The target was epoxyqueuosine reductase, modelled as the following sequence, which may be a single domain of it: MSLNEIIKEFLLEKGAIKVGFANKETLAGGPPSIDLDYRLEGAKSAISFALPMNRDHIRLFLAKKDRSPHENDNIATNLKCRDLSWELATMLKSEGHLSKGCAANQKYRQEVENWQLYLHPDLSHRYMAARSGVGSFGWSGNVGIKDFGTAIMLGTAVTVAELEPTDPEPEEEQFCDQCKMCVSACPTDMFDLKKEDSVTLGGKEFKYAFRNEILRCNLCCGGITGLSTSGKWSTWSPGRYELPWEQEKLIDVAINASQGYNKRPPIPGGYVNVVNNARTYMTCGNCQIVCWGNKKETSENVKILHNSGCVIQNPDGEIRVYPAEEAAEKFEQLPVDHQVHYRQLN
The starting binder was a 92-residue minibinder: GDDIIERFIKKLFPDDDGDSEKKIDYAKEFISNLQKLINKMLDEDDDDEDFMEEYQEFEKEEFKKMNDEHKEKVDILLFLIQILYSFDFFQQ

Modelled complex:
């Protein structure tokens, strides 16, 4: 068996749903996060793979029935991607090939000028997966796989071994049919309906939605706010901020809201934020987790989300979910000293 | 113009005290050093010490250098920066 086949069987046996291979030539011309030498000096190949997420847990999360199962699965699947990449690297080293696994998240290229603005990962899992044919970009800019959609996690290992690269998915195998349900799932209207962004890897261009003012997404993913622009549904965040489009005004809201956020009662779960030793709670991710690789199931997930209601946190810390109009009425009945932690004051 | 972190800092530490640029440079250095600590933990060249103990010592040493008003503003800044990182928990 070729080394490629050995690697593929290793990963598939351990739960990977797709495996692909890239090298310096197939990645050439990309952003700094395709530089294999940054991760492992002398690396010649990257190995890309995907793990599935739990759909039953996603449904509970989208329906606003139970936040914790999906949060736990997300954390565990990210860790499994990391651990599996290191297990693979260990196996390859035992075969005489220097290799390294990759963290699934939170590791950034600090040597890139203005890295705090760009947050380039040390190695992009998305670019590896797209270029190697593990998956393809959807409109959201998440990578997806037919019959799984974007509700997957990506892992990567790098090696000095020369591995035969794999091609991007042919068009007929790509999951995204441009249904734009990911746009409908965004609470802050961040994704453009028409305007594109792109990356070029080894002479091939990959396109996805332009993201209008990413700080709007950061505020939602960070849990500060969650009320959708329509006001008819929310993420798991009880925040009810209106987010301006003008960046200076948005920054003012972000600062005010972060002060209010730190005064909210805690909730169960979360993960420790290494930046300030505080807990972060998974409240969004809708664009990724609604997309199951076909319009029928994806549109059903978005319908569930849009009918799930809005979150209210009471002064005692209890989280309750109500239909949108009832949630708005309940919020206005809360003590003013409590309300100030969840919306912009005049 | 200014990057998002510089804008956060300028809003939290307005120029009326006359050293805004020094605070921006300090905040960027602090964030860079913290990210180096995070990267070290994630690389775990094995037998890593308890990351939480290293982080707590780093935080304690940096906060010794500040008065209480600055500590509160730095805490807000760190939280805002954490929000910028939250987006990356889904796919990178």
């Amino acid at each position: 068996m070729s080394l490629n086949e050995i690697i593929k069987e290793f990963l598939l046996e351990k739960g990977a749903i797709k495996v692909g291979f890239a090298n310096k030539e197939t990645l050439a011309g990309g952003p700094p996060s395709i530089d294999l030498d940054y991760r492992l000096e002398g690396a010649k190949s990257a190995i890309s793979f995907a793990l599935p997420m739990n759909r039953d847990h996603i449904r509970l999360f989208l329906a606003k029935k139970d936040r914790s199962p999906h949060e736990n699965d997300n954390i565990a699947t990210n860790l499994k991607c990391r651990d599996l990449s290191w297990e693979l690297a260990t196996m390859l080293k035992s075969e005489g090939h220097l290799s390294k696994g990759c963290a699934a998240n939170q590791k950034y290229r600090q040597e890139v000028e203005n890295w705090q603005l760009y947050l380039h990962p040390d190695l992009s899992h998305r670019y590896m997966a797209a270029r190697s044919g593990v998956g393809s970009f959807g409109w959201s800019g998440n990578v997806g796989i037919k019959d799984f959609g974007t509700a997957i996690m990506l892992g990567t290992a790098v090696t000095v071994a020369e591995l035969e690269p794999t091609d991007p998915e042919p068009e007929e195998e790509q999951f995204c049919d441009q249904c734009k349900m990911c746009v409908s799932a965004c609470p802050t209207d961040m994704f453009d309906l028409k305007k594109e962004d792109s990356v070029t890897l080894g002479g091939k261009e990959f396109k996805y939605a332009f993201r209008n003012e990413i700080l709007r997404c950061n505020l939602c993913c960070g849990g500060i706010t969650g009320l959708s622009t329509s006001g008819k549904w929310s993420t798991w965040s009880p925040g009810r901020y209106e987010l301006p489009w003008e960046q200076e005004k948005l920054i003012d809201v972000a600062i005010n809201a972060s002060q209010g956020y730190n005064k909210r009662p805690p909730i169960p779960g979360g993960y420790v934020n290494v930046v300030n030793n505080a807990r972060t709670y998974m409240t969004c991710g809708n664009c990724q987790i609604v997309c199951w690789g076909n319009k029928k199931e994806t549109s059903e997930n978005v319908k569930i989300l849009h009918n799930s209601g809005c979150v209210i946190q009471n002064p005692d810390g209890e989280i309750r979910v109500y239909p949108a109009e009832e949630a708005a009425e309940k919020f206005e009945q809360l003590p003013v000293d409590h309300q100030v932690h969840y919306r912009q004051l005049n | 113009g200014d990057d998002i972190i510089e804008r956060f800092i300028k809003k939290l530490f307005p120029d009326d005290d006359g050293d805004s640029e020094k605070k921006i440079d300090y905040a960027k250095e602090f964030i860079s050093n913290l990210q180096k600590l995070i990267n070290k933990m994630l690389d775990e060249d094995d037998d890593d010490e308890d990351f939480m103990e290293e982080y707590q010592e780093f935080e304690k040493e940096e906060f010794k250098k500040m008065n209480d008003e600055h500590k509160e503003k730095v805490d807000i800044l760190l939280f805002l920066i954490q929000i910028l990182y939250s987006f990356d928990f889904f796919q990178q």
Every structure described here, and every judgement of how well a design bound, was computed rather than measured.

The first design carried p.Arg7Gln/p.Lys36Met. On the first helix, the binder's Arg7 had formed a salt bridge with target Glu248 and lain against target Ile251; on the second, Lys36 had made only marginal contact with target Gln110. p.Arg7Gln/p.Lys36Met on the target: a probable wash, so the starting binder remained the parent. Gln7 kept the contact with Ile251 and exchanged the salt bridge for a hydrogen bond to target Gln247, while Met36 stayed marginal. An uncharged polar side chain could perhaps stand in for arginine here because it still found a polar partner.

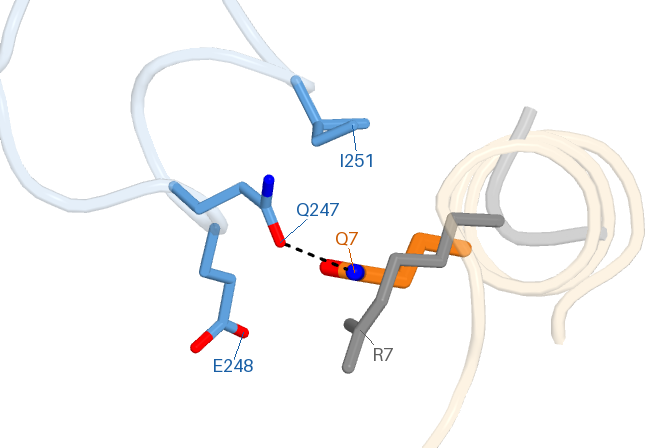
Close-up of p.Arg7Gln with target residues Gln247, Glu248 and Ile251; the old side chain is gray, the new one orange and the target's residues blue. In every panel, a dashed line is a polar contact in that particular model; the description keeps to bonds found in a majority of the models.

Next came p.Asp75Gln/p.Phe79His, both on the fourth helix. Asp75 had made slight contact with target Asn276, and Phe79 had packed against target Ile224, Ser258 and Tyr261. Tagged p.Asp75Gln/p.Phe79His, the binder was now predicted to bind the target more readily, and both swaps passed into the parent. His79 retained all three packing partners and added hydrogen bonds to Ser258 and Asn262; Gln75 touched no more than Asp75 had. The likely reason is that histidine, aromatic but also polar, suited a patch that mixes greasy and polar groups, although the two swaps were not tested apart.

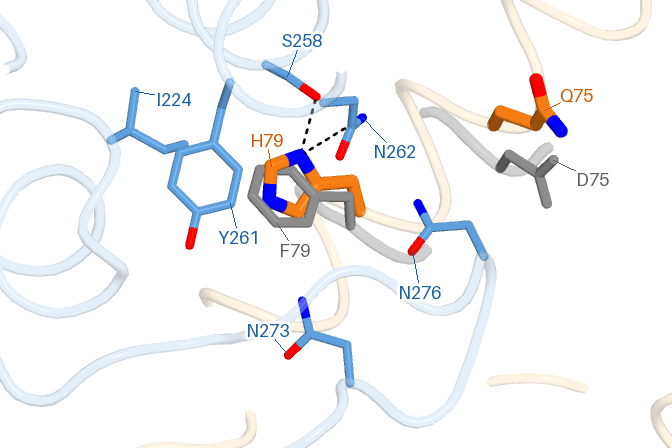
Close-up of p.Phe79His and p.Asp75Gln with target residues Ile224, Ser258, Tyr261, Asn262, Asn273 and Asn276.

The next design combined p.Leu12Glu/p.Gln35Arg/p.Leu42Phe. Leu12 had packed on target Ile255, Gln35 on target Gln110 and Trp115, and Leu42 on target Gln106 and Lys107. The p.Leu12Glu/p.Gln35Arg/p.Leu42Phe variant of the binder was predicted to lose affinity, by a wide margin, and the parent stood. The model gave no trustworthy placement of the complex, so no new contacts can be read. A charged glutamate in place of a leucine that faced isoleucine is a plausible contributor, but the three swaps cannot be separated.

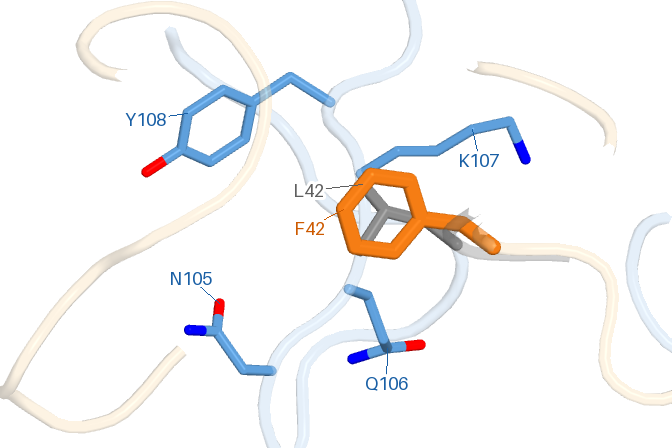
Close-up of p.Leu42Phe with target residues Asn105, Gln106, Lys107 and Tyr108.

Position 12 changed again in p.Leu12Tyr/p.Glu44Lys/p.Tyr85Phe. Leu12 still lay against target Ile255, and Tyr85 packed on target Tyr108, Trp115 and Leu119. Glu44, in a loop, was the busiest of the three: it formed a salt bridge with target Arg39, hydrogen-bonded to the side chain of target Trp86 and the backbone of Ala103, and packed on Arg39, Trp86, Cys102 and Ala103. Bearing these substitutions, the binder was predicted to bind the target much less strongly, and the parent was kept. Again no reliable pose emerged. Reversing the charge opposite Arg39 probably hurt, though the other swaps may have shared in the loss.

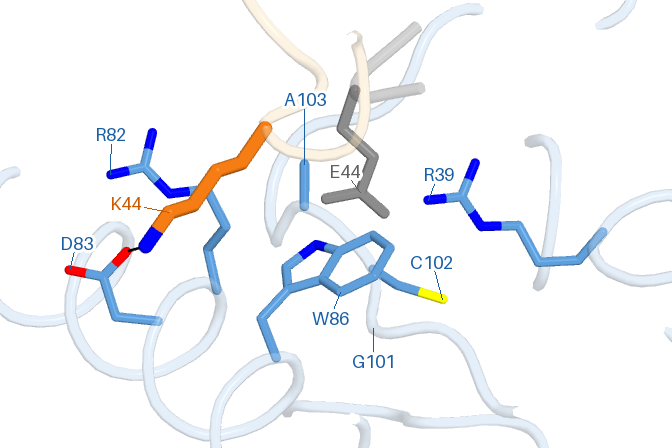
Close-up of p.Glu44Lys with target residues Arg39, Arg82, Asp83, Trp86, Gly101, Cys102 and Ala103.

Then two charged residues were neutralized in p.Lys11Met/p.Asp45Asn. Lys11 had bridged target Glu248 and Asp252 while packing on Ile251 and Ile255, and Asp45 had formed salt bridges with target Arg39 and Lys100. In the event of p.Lys11Met/p.Asp45Asn, affinity for the target would probably decrease, and sharply; the parent was unchanged. Met11 still packed on Ile251, Asp252 and Ile255, but Asn45 held no lasting contact. Salt bridges thus vanished at both sites, which may explain the fall without showing which site mattered more.

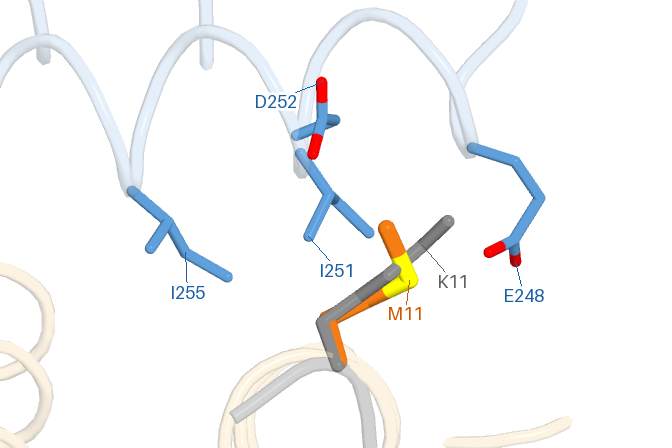
Close-up of p.Lys11Met with target residues Glu248, Ile251, Asp252 and Ile255.

Lys11 was swapped once more, for the opposite charge, in p.Lys11Glu/p.Phe90Gln/p.Gln91Tyr. In the C-terminal tail, Phe90 had packed on target Cys217, Cys221 and Cys287. Gln91 had packed on target Arg126, Asn142, Val143 and Leu154, with hydrogen bonds from its backbone to Arg126 and from its side chain to the backbone of Val143. p.Lys11Glu/p.Phe90Gln/p.Gln91Tyr on the target: another probable wash, and the parent stayed as it was. The binder settled in a shifted pose. Glu11 sat near the like charge of Asp252, the backbone of Gln90 bonded to target Tyr127, and Tyr91 moved onto target His120 and Pro121. New contacts elsewhere, including a hydrogen bond from the binder's Asp3 to target Tyr118, may have offset what was lost.

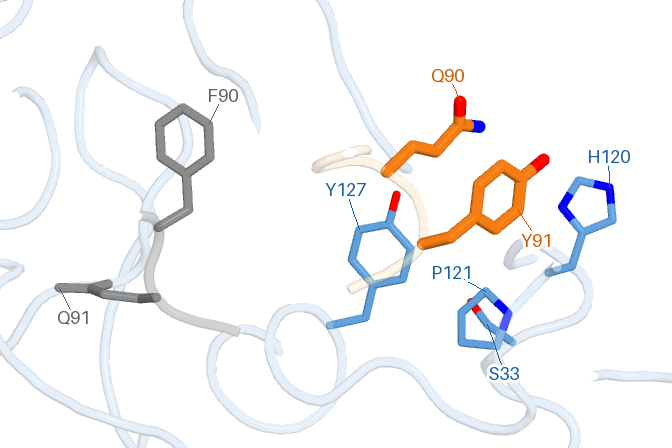
Close-up of p.Gln91Tyr and p.Phe90Gln, with the old binder laid onto the new pose and target residues Ser33, His120, Pro121 and Tyr127 drawn.

The next design held p.Ile4Val/p.Ile5Thr/p.Gln35Glu. Ile4 had packed on target Ile251, Ile5 on target Gln116, and Gln35 on target Gln110 and Trp115. Tagged with these three swaps, the binder was now predicted to bind the target more readily, and all three joined p.Asp75Gln/p.Phe79His in the parent. Val4 made only faint contacts and Thr5 none that lasted. Glu35 stayed against Trp115, and its backbone hydrogen-bonded to Gln110. Nearby on the first helix, the binder's Phe8 gained packing on target Ala254 and Ile255. Trimming the two isoleucines may have let Phe8 sit closer, but the contacts do not settle which swap helped.

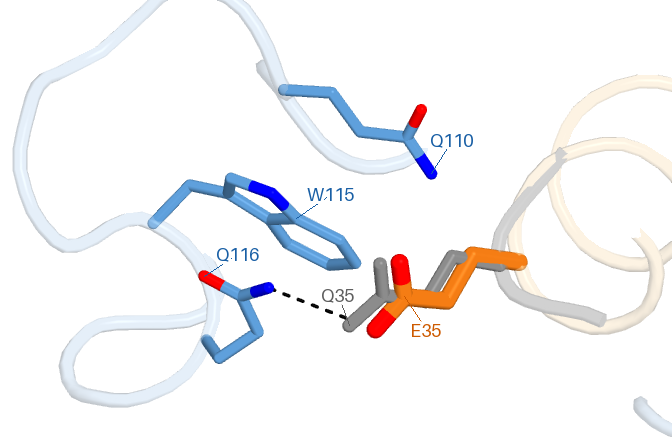
Close-up of p.Gln35Glu with target residues Gln110, Trp115 and Gln116.

p.Leu12Ser/p.Asp45Leu/p.Ile83Arg followed. Leu12 packed on target Ile255, and Asp45 bridged target Arg39 and Lys100. Ile83, on the fourth helix, packed on target Asn218, Leu219 and Gly222, with a backbone hydrogen bond to Asn218. The p.Leu12Ser/p.Asp45Leu/p.Ile83Arg variant of the binder was predicted to lose a great deal of affinity, and the parent held. No dependable pose was found. Leucine could not replace the salt bridges of Asp45, and a long, charged arginine was probably a poor fit for the close packing at position 83; either could have contributed.

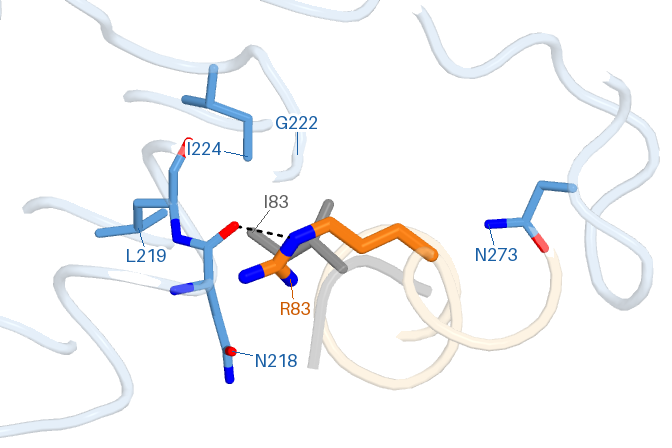
Close-up of p.Ile83Arg with target residues Asn218, Leu219, Gly222, Ile224 and Asn273.

In p.Asp46Leu/p.Leu84Ile/p.Phe87Ile, Asp46 had no steady partner on the target, Leu84 packed on target Asn218, and Phe87 packed on target Leu119. Bearing these substitutions, the binder was predicted to bind the target far less strongly, and the parent remained. Ile84 kept Asn218, while Ile87 packed on target Cys217, Asn218 and Cys221 in a shifted pose. The shift cost Phe8 its contact with Ile255, Glu35 its backbone bond to Gln110, and Asn39 its bond to the backbone of Tyr108. Replacing the large aromatic ring at 87 may have unsettled the tail, but this was not isolated.

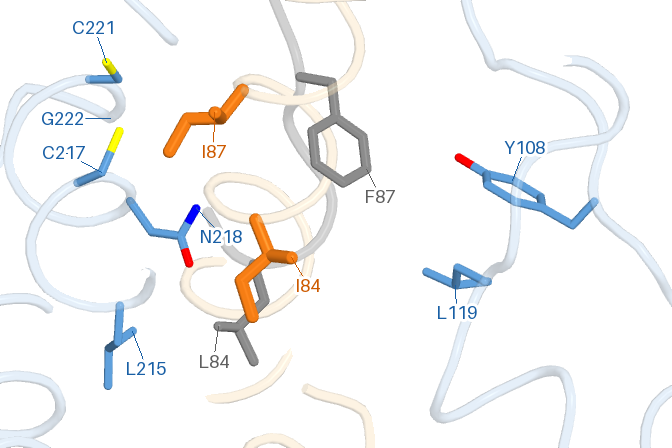
Close-up of p.Phe87Ile and p.Leu84Ile with target residues Tyr108, Leu119, Leu215, Cys217, Asn218, Cys221 and Gly222.

The following design was p.Met52Leu/p.Tyr85Phe/p.Phe90Pro. Met52 had no steady contact. Tyr85 packed on target Trp115, Gln116 and Leu119 and bonded through its backbone to Tyr108, and Phe90 packed on target Cys217 and Cys287. In the event of these swaps, affinity for the target would probably decrease, and the parent was retained. Phe85 touched only Trp115, Pro90 only target Gln288, and Leu52 made faint contacts. The likeliest reason is the loss of packing area when proline replaced an aromatic ring, together with the thinner contacts at 85.

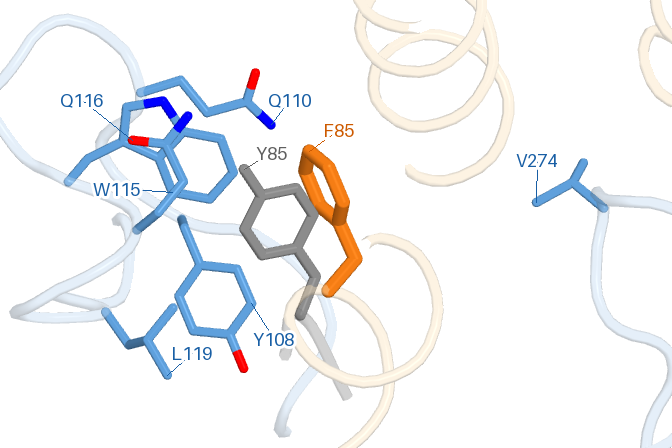
Close-up of p.Tyr85Phe with target residues Tyr108, Gln110, Trp115, Gln116, Leu119 and Val274.

p.Leu34Val/p.Asn39His/p.Asp43Trp altered the second helix and the loop after it. Leu34 packed on target Val275 and Asp43 on target Lys107. Asn39 packed on Lys107 and Gln110, and its side chain hydrogen-bonded to Gln110 and to the backbone of Tyr108. p.Leu34Val/p.Asn39His/p.Asp43Trp on the target: a probable impairment, leaving the parent in place. Val34 barely reached target Val274, His39 packed on Lys107 and Tyr108 without the hydrogen bonds, and Trp43 spread over target Ala104, Asn105 and Gln106. The tryptophan's new packing apparently did not repay the lost hydrogen bonds and the shorter reach at 34.

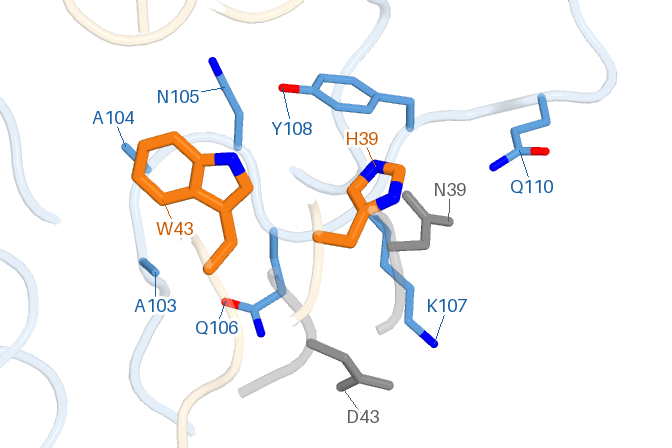
Close-up of p.Asn39His and p.Asp43Trp with target residues Ala103, Ala104, Asn105, Gln106, Lys107, Tyr108 and Gln110.

In p.Arg7Ser/p.Glu44Lys/p.Tyr85Met, Arg7 bridged target Glu248, bonded to Gln247 and packed on Ile251. Glu44 held its bonds to Arg39, Trp86 and the backbone of Ala103, and Tyr85 its place by Trp115, Gln116 and Leu119. Tagged with these swaps, the binder was now predicted to bind the target less readily, and the parent stood. Ser7 kept only Ile251. Lys44 found a salt bridge with target Asp83 but lay close to the like charge of Arg82, and Met85 kept the backbone bond to Tyr108. The reversed charge at 44 again looks a likely cause, although the swaps came together.

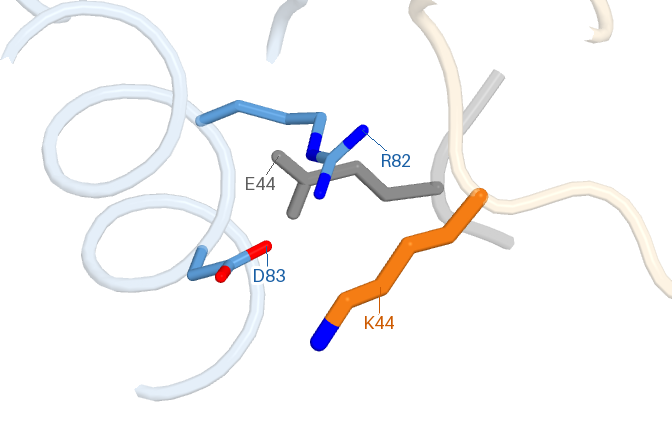
Close-up of p.Glu44Lys, with the old binder laid onto the new pose and target residues Arg82 and Asp83 drawn.

p.Ile38Asn/p.Glu72Arg came next. Ile38 had only grazed target Val274, whereas Glu72 had hydrogen-bonded to target Gln259. The p.Ile38Asn/p.Glu72Arg variant of the binder was predicted to lose affinity, so the parent was unchanged. Asn38 made equally faint contacts, and Arg72 kept only a slight touch on Gln259. Glu35 and Asn39 also lost their hydrogen bonds to Gln110 and the Tyr108 backbone. Placing a polar side chain at 38 may have disturbed its neighbors on the second helix, but the lost bond at 72 is an equally fair candidate.

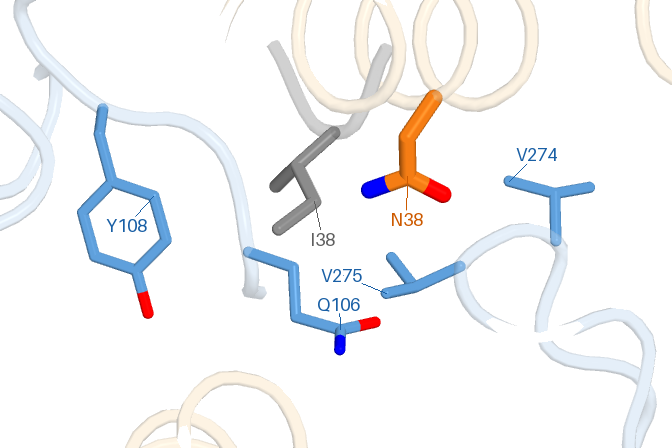
Close-up of p.Ile38Asn with target residues Gln106, Tyr108, Val274 and Val275.

Two modest-looking swaps made up p.Tyr55Ile/p.Ile76Val. Tyr55, on the third helix, had no steady contact with the target, and Ile76 packed on target Ile255 and Gln259. Bearing them, the binder was predicted to bind the target much less strongly, and the parent was kept. Val76 touched the same two residues and Ile55 only grazed Val274, yet Leu34 lost Val275 and Glu35 lost both Gln110 and Trp115. The contacts at the swapped positions do not explain so large a fall.

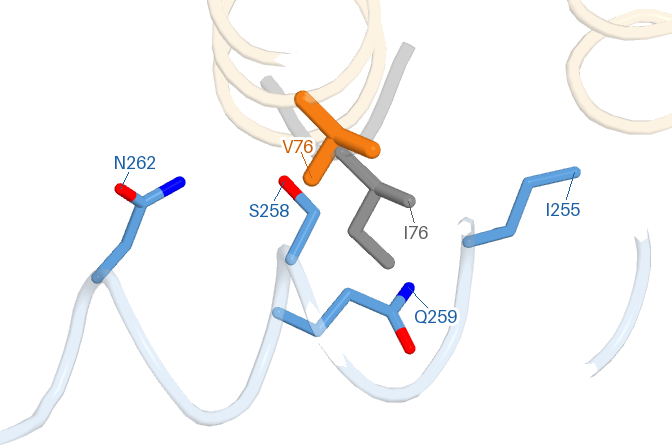
Close-up of p.Ile76Val with target residues Ile255, Ser258, Gln259 and Asn262.

p.Asp2Ser/p.Glu44Ala removed the acid at 44 without reversing its charge. Asp2 had merely brushed target Leu117, while Glu44 had its full set of bonds to Arg39, Trp86 and Ala103. In the event of p.Asp2Ser/p.Glu44Ala, affinity for the target would probably decrease by a large amount, and the parent stayed. Ala44 made no steady contact, and Ser2 only brushed target Asn114. Since position 2 contributed so little, the missing salt bridge and hydrogen bonds at 44 are the more likely cause.

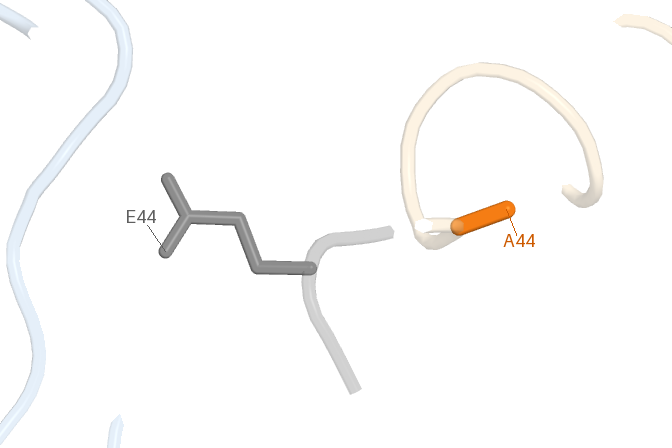
Close-up of p.Glu44Ala, with the old binder laid onto the new pose and no target residue close enough to be drawn.

Position 35 returned in p.Asp2Gly/p.Glu35Val/p.Met52Phe. Asp2 and Met52 had little or no contact, and Glu35 packed on Trp115 with its backbone bonded to Gln110. p.Asp2Gly/p.Glu35Val/p.Met52Phe on the target: a probable impairment, and the parent was not replaced. In a shifted pose, Val35 packed on Tyr108 and Trp115 without the backbone bond, and Phe52 packed on target Val272. Thr5 and Glu6 gained hydrogen bonds, but Asn39 lost its bond to the Tyr108 backbone. The added greasy contacts seemingly did not make up for the lost polar ones.

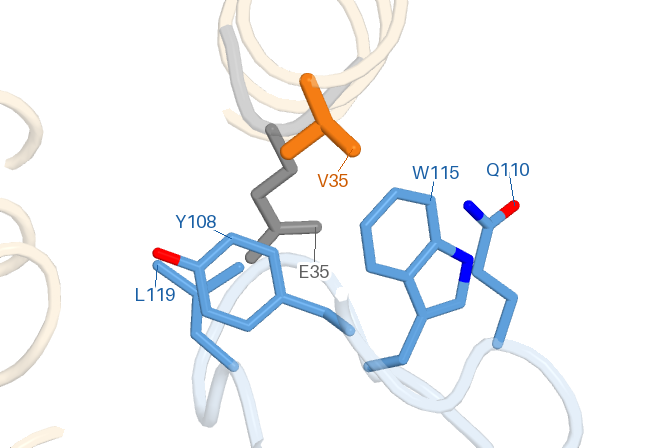
Close-up of p.Glu35Val, with the old binder laid onto the new pose and target residues Tyr108, Gln110, Trp115 and Leu119 drawn.

The last design was p.Leu42Met/p.Tyr55Ile. Leu42 packed on target Asn105, Gln106 and Lys107; Tyr55 again had no steady partner. Tagged p.Leu42Met/p.Tyr55Ile, the binder was now predicted to bind the target far less readily, and the parent survived. Met42 kept only Gln106, and Ile55 packed on Asn276. The narrower contact at 42 may account for part of the loss; Tyr55 may matter within the binder's own fold, which these contacts cannot show.

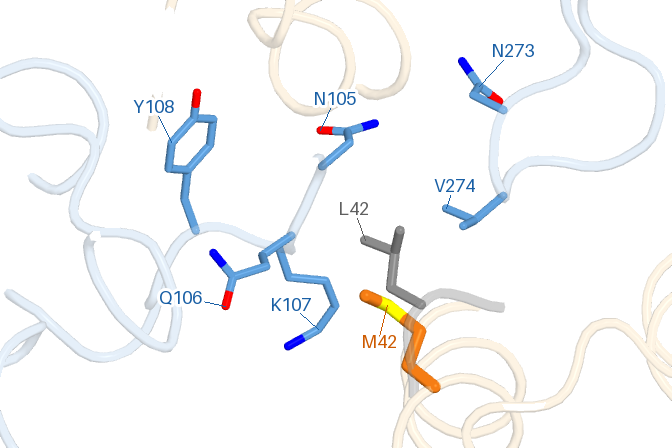
Close-up of p.Leu42Met with target residues Asn105, Gln106, Lys107, Tyr108, Asn273 and Val274.

The best design was therefore the parent carrying p.Ile4Val/p.Ile5Thr/p.Gln35Glu/p.Asp75Gln/p.Phe79His, predicted to bind far better than the starting binder: GDDVTERFIKKLFPDDDGDSEKKIDYAKEFISNLEKLINKMLDEDDDDEDFMEEYQEFEKEEFKKMNDEHKEKVQILLHLIQILYSFDFFQQ

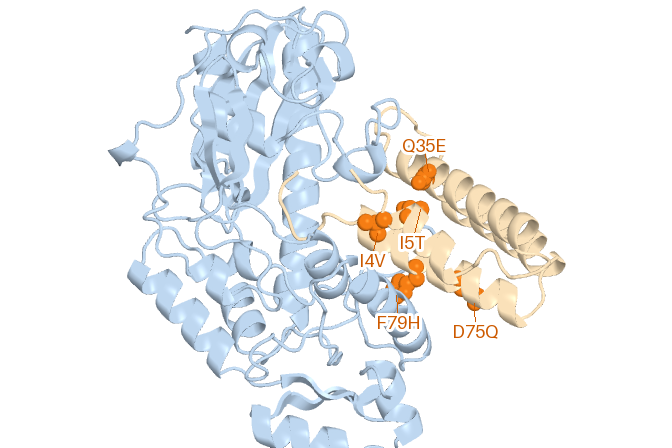
The whole final complex, with the target in pale blue, the binder in pale orange and the side chains that differ from the start as orange spheres.

Taken together, the predictions favored a binder that meets this target with acids on one side and well-fitted hydrophobic groups on the other. Glu44 had the most consistent support: every design that replaced it, with lysine or alanine, was predicted to be worse, so an acid facing Arg39 and Trp86 should be kept and a positive charge there avoided. Asp45, opposite Arg39 and Lys100, followed the same trend, though always alongside other swaps. Lys11 suits the acidic pair Glu248 and Asp252, but its importance is uncertain, because glutamate was tolerated in a shifted pose. Arg7 could give way to glutamine.

Leucine was favored at 12, against Ile255, and at 42, against Asn105 to Lys107; each replacement tried fell within a much weaker design. Position 83 calls for a compact hydrophobic side chain beside Leu219 and Gly222, and an aromatic one seems to serve at 85 and 87. At 79, histidine joined ring packing to hydrogen bonds with Ser258 and Asn262. Glutamate at 35 and asparagine at 39 suited the polar strip around Tyr108 and Gln110, where valine and histidine respectively appeared in weaker designs. Tyr55 is best left alone despite its lack of steady contact. As most swaps were tested in company, these are preferences to be checked one at a time, not settled rules.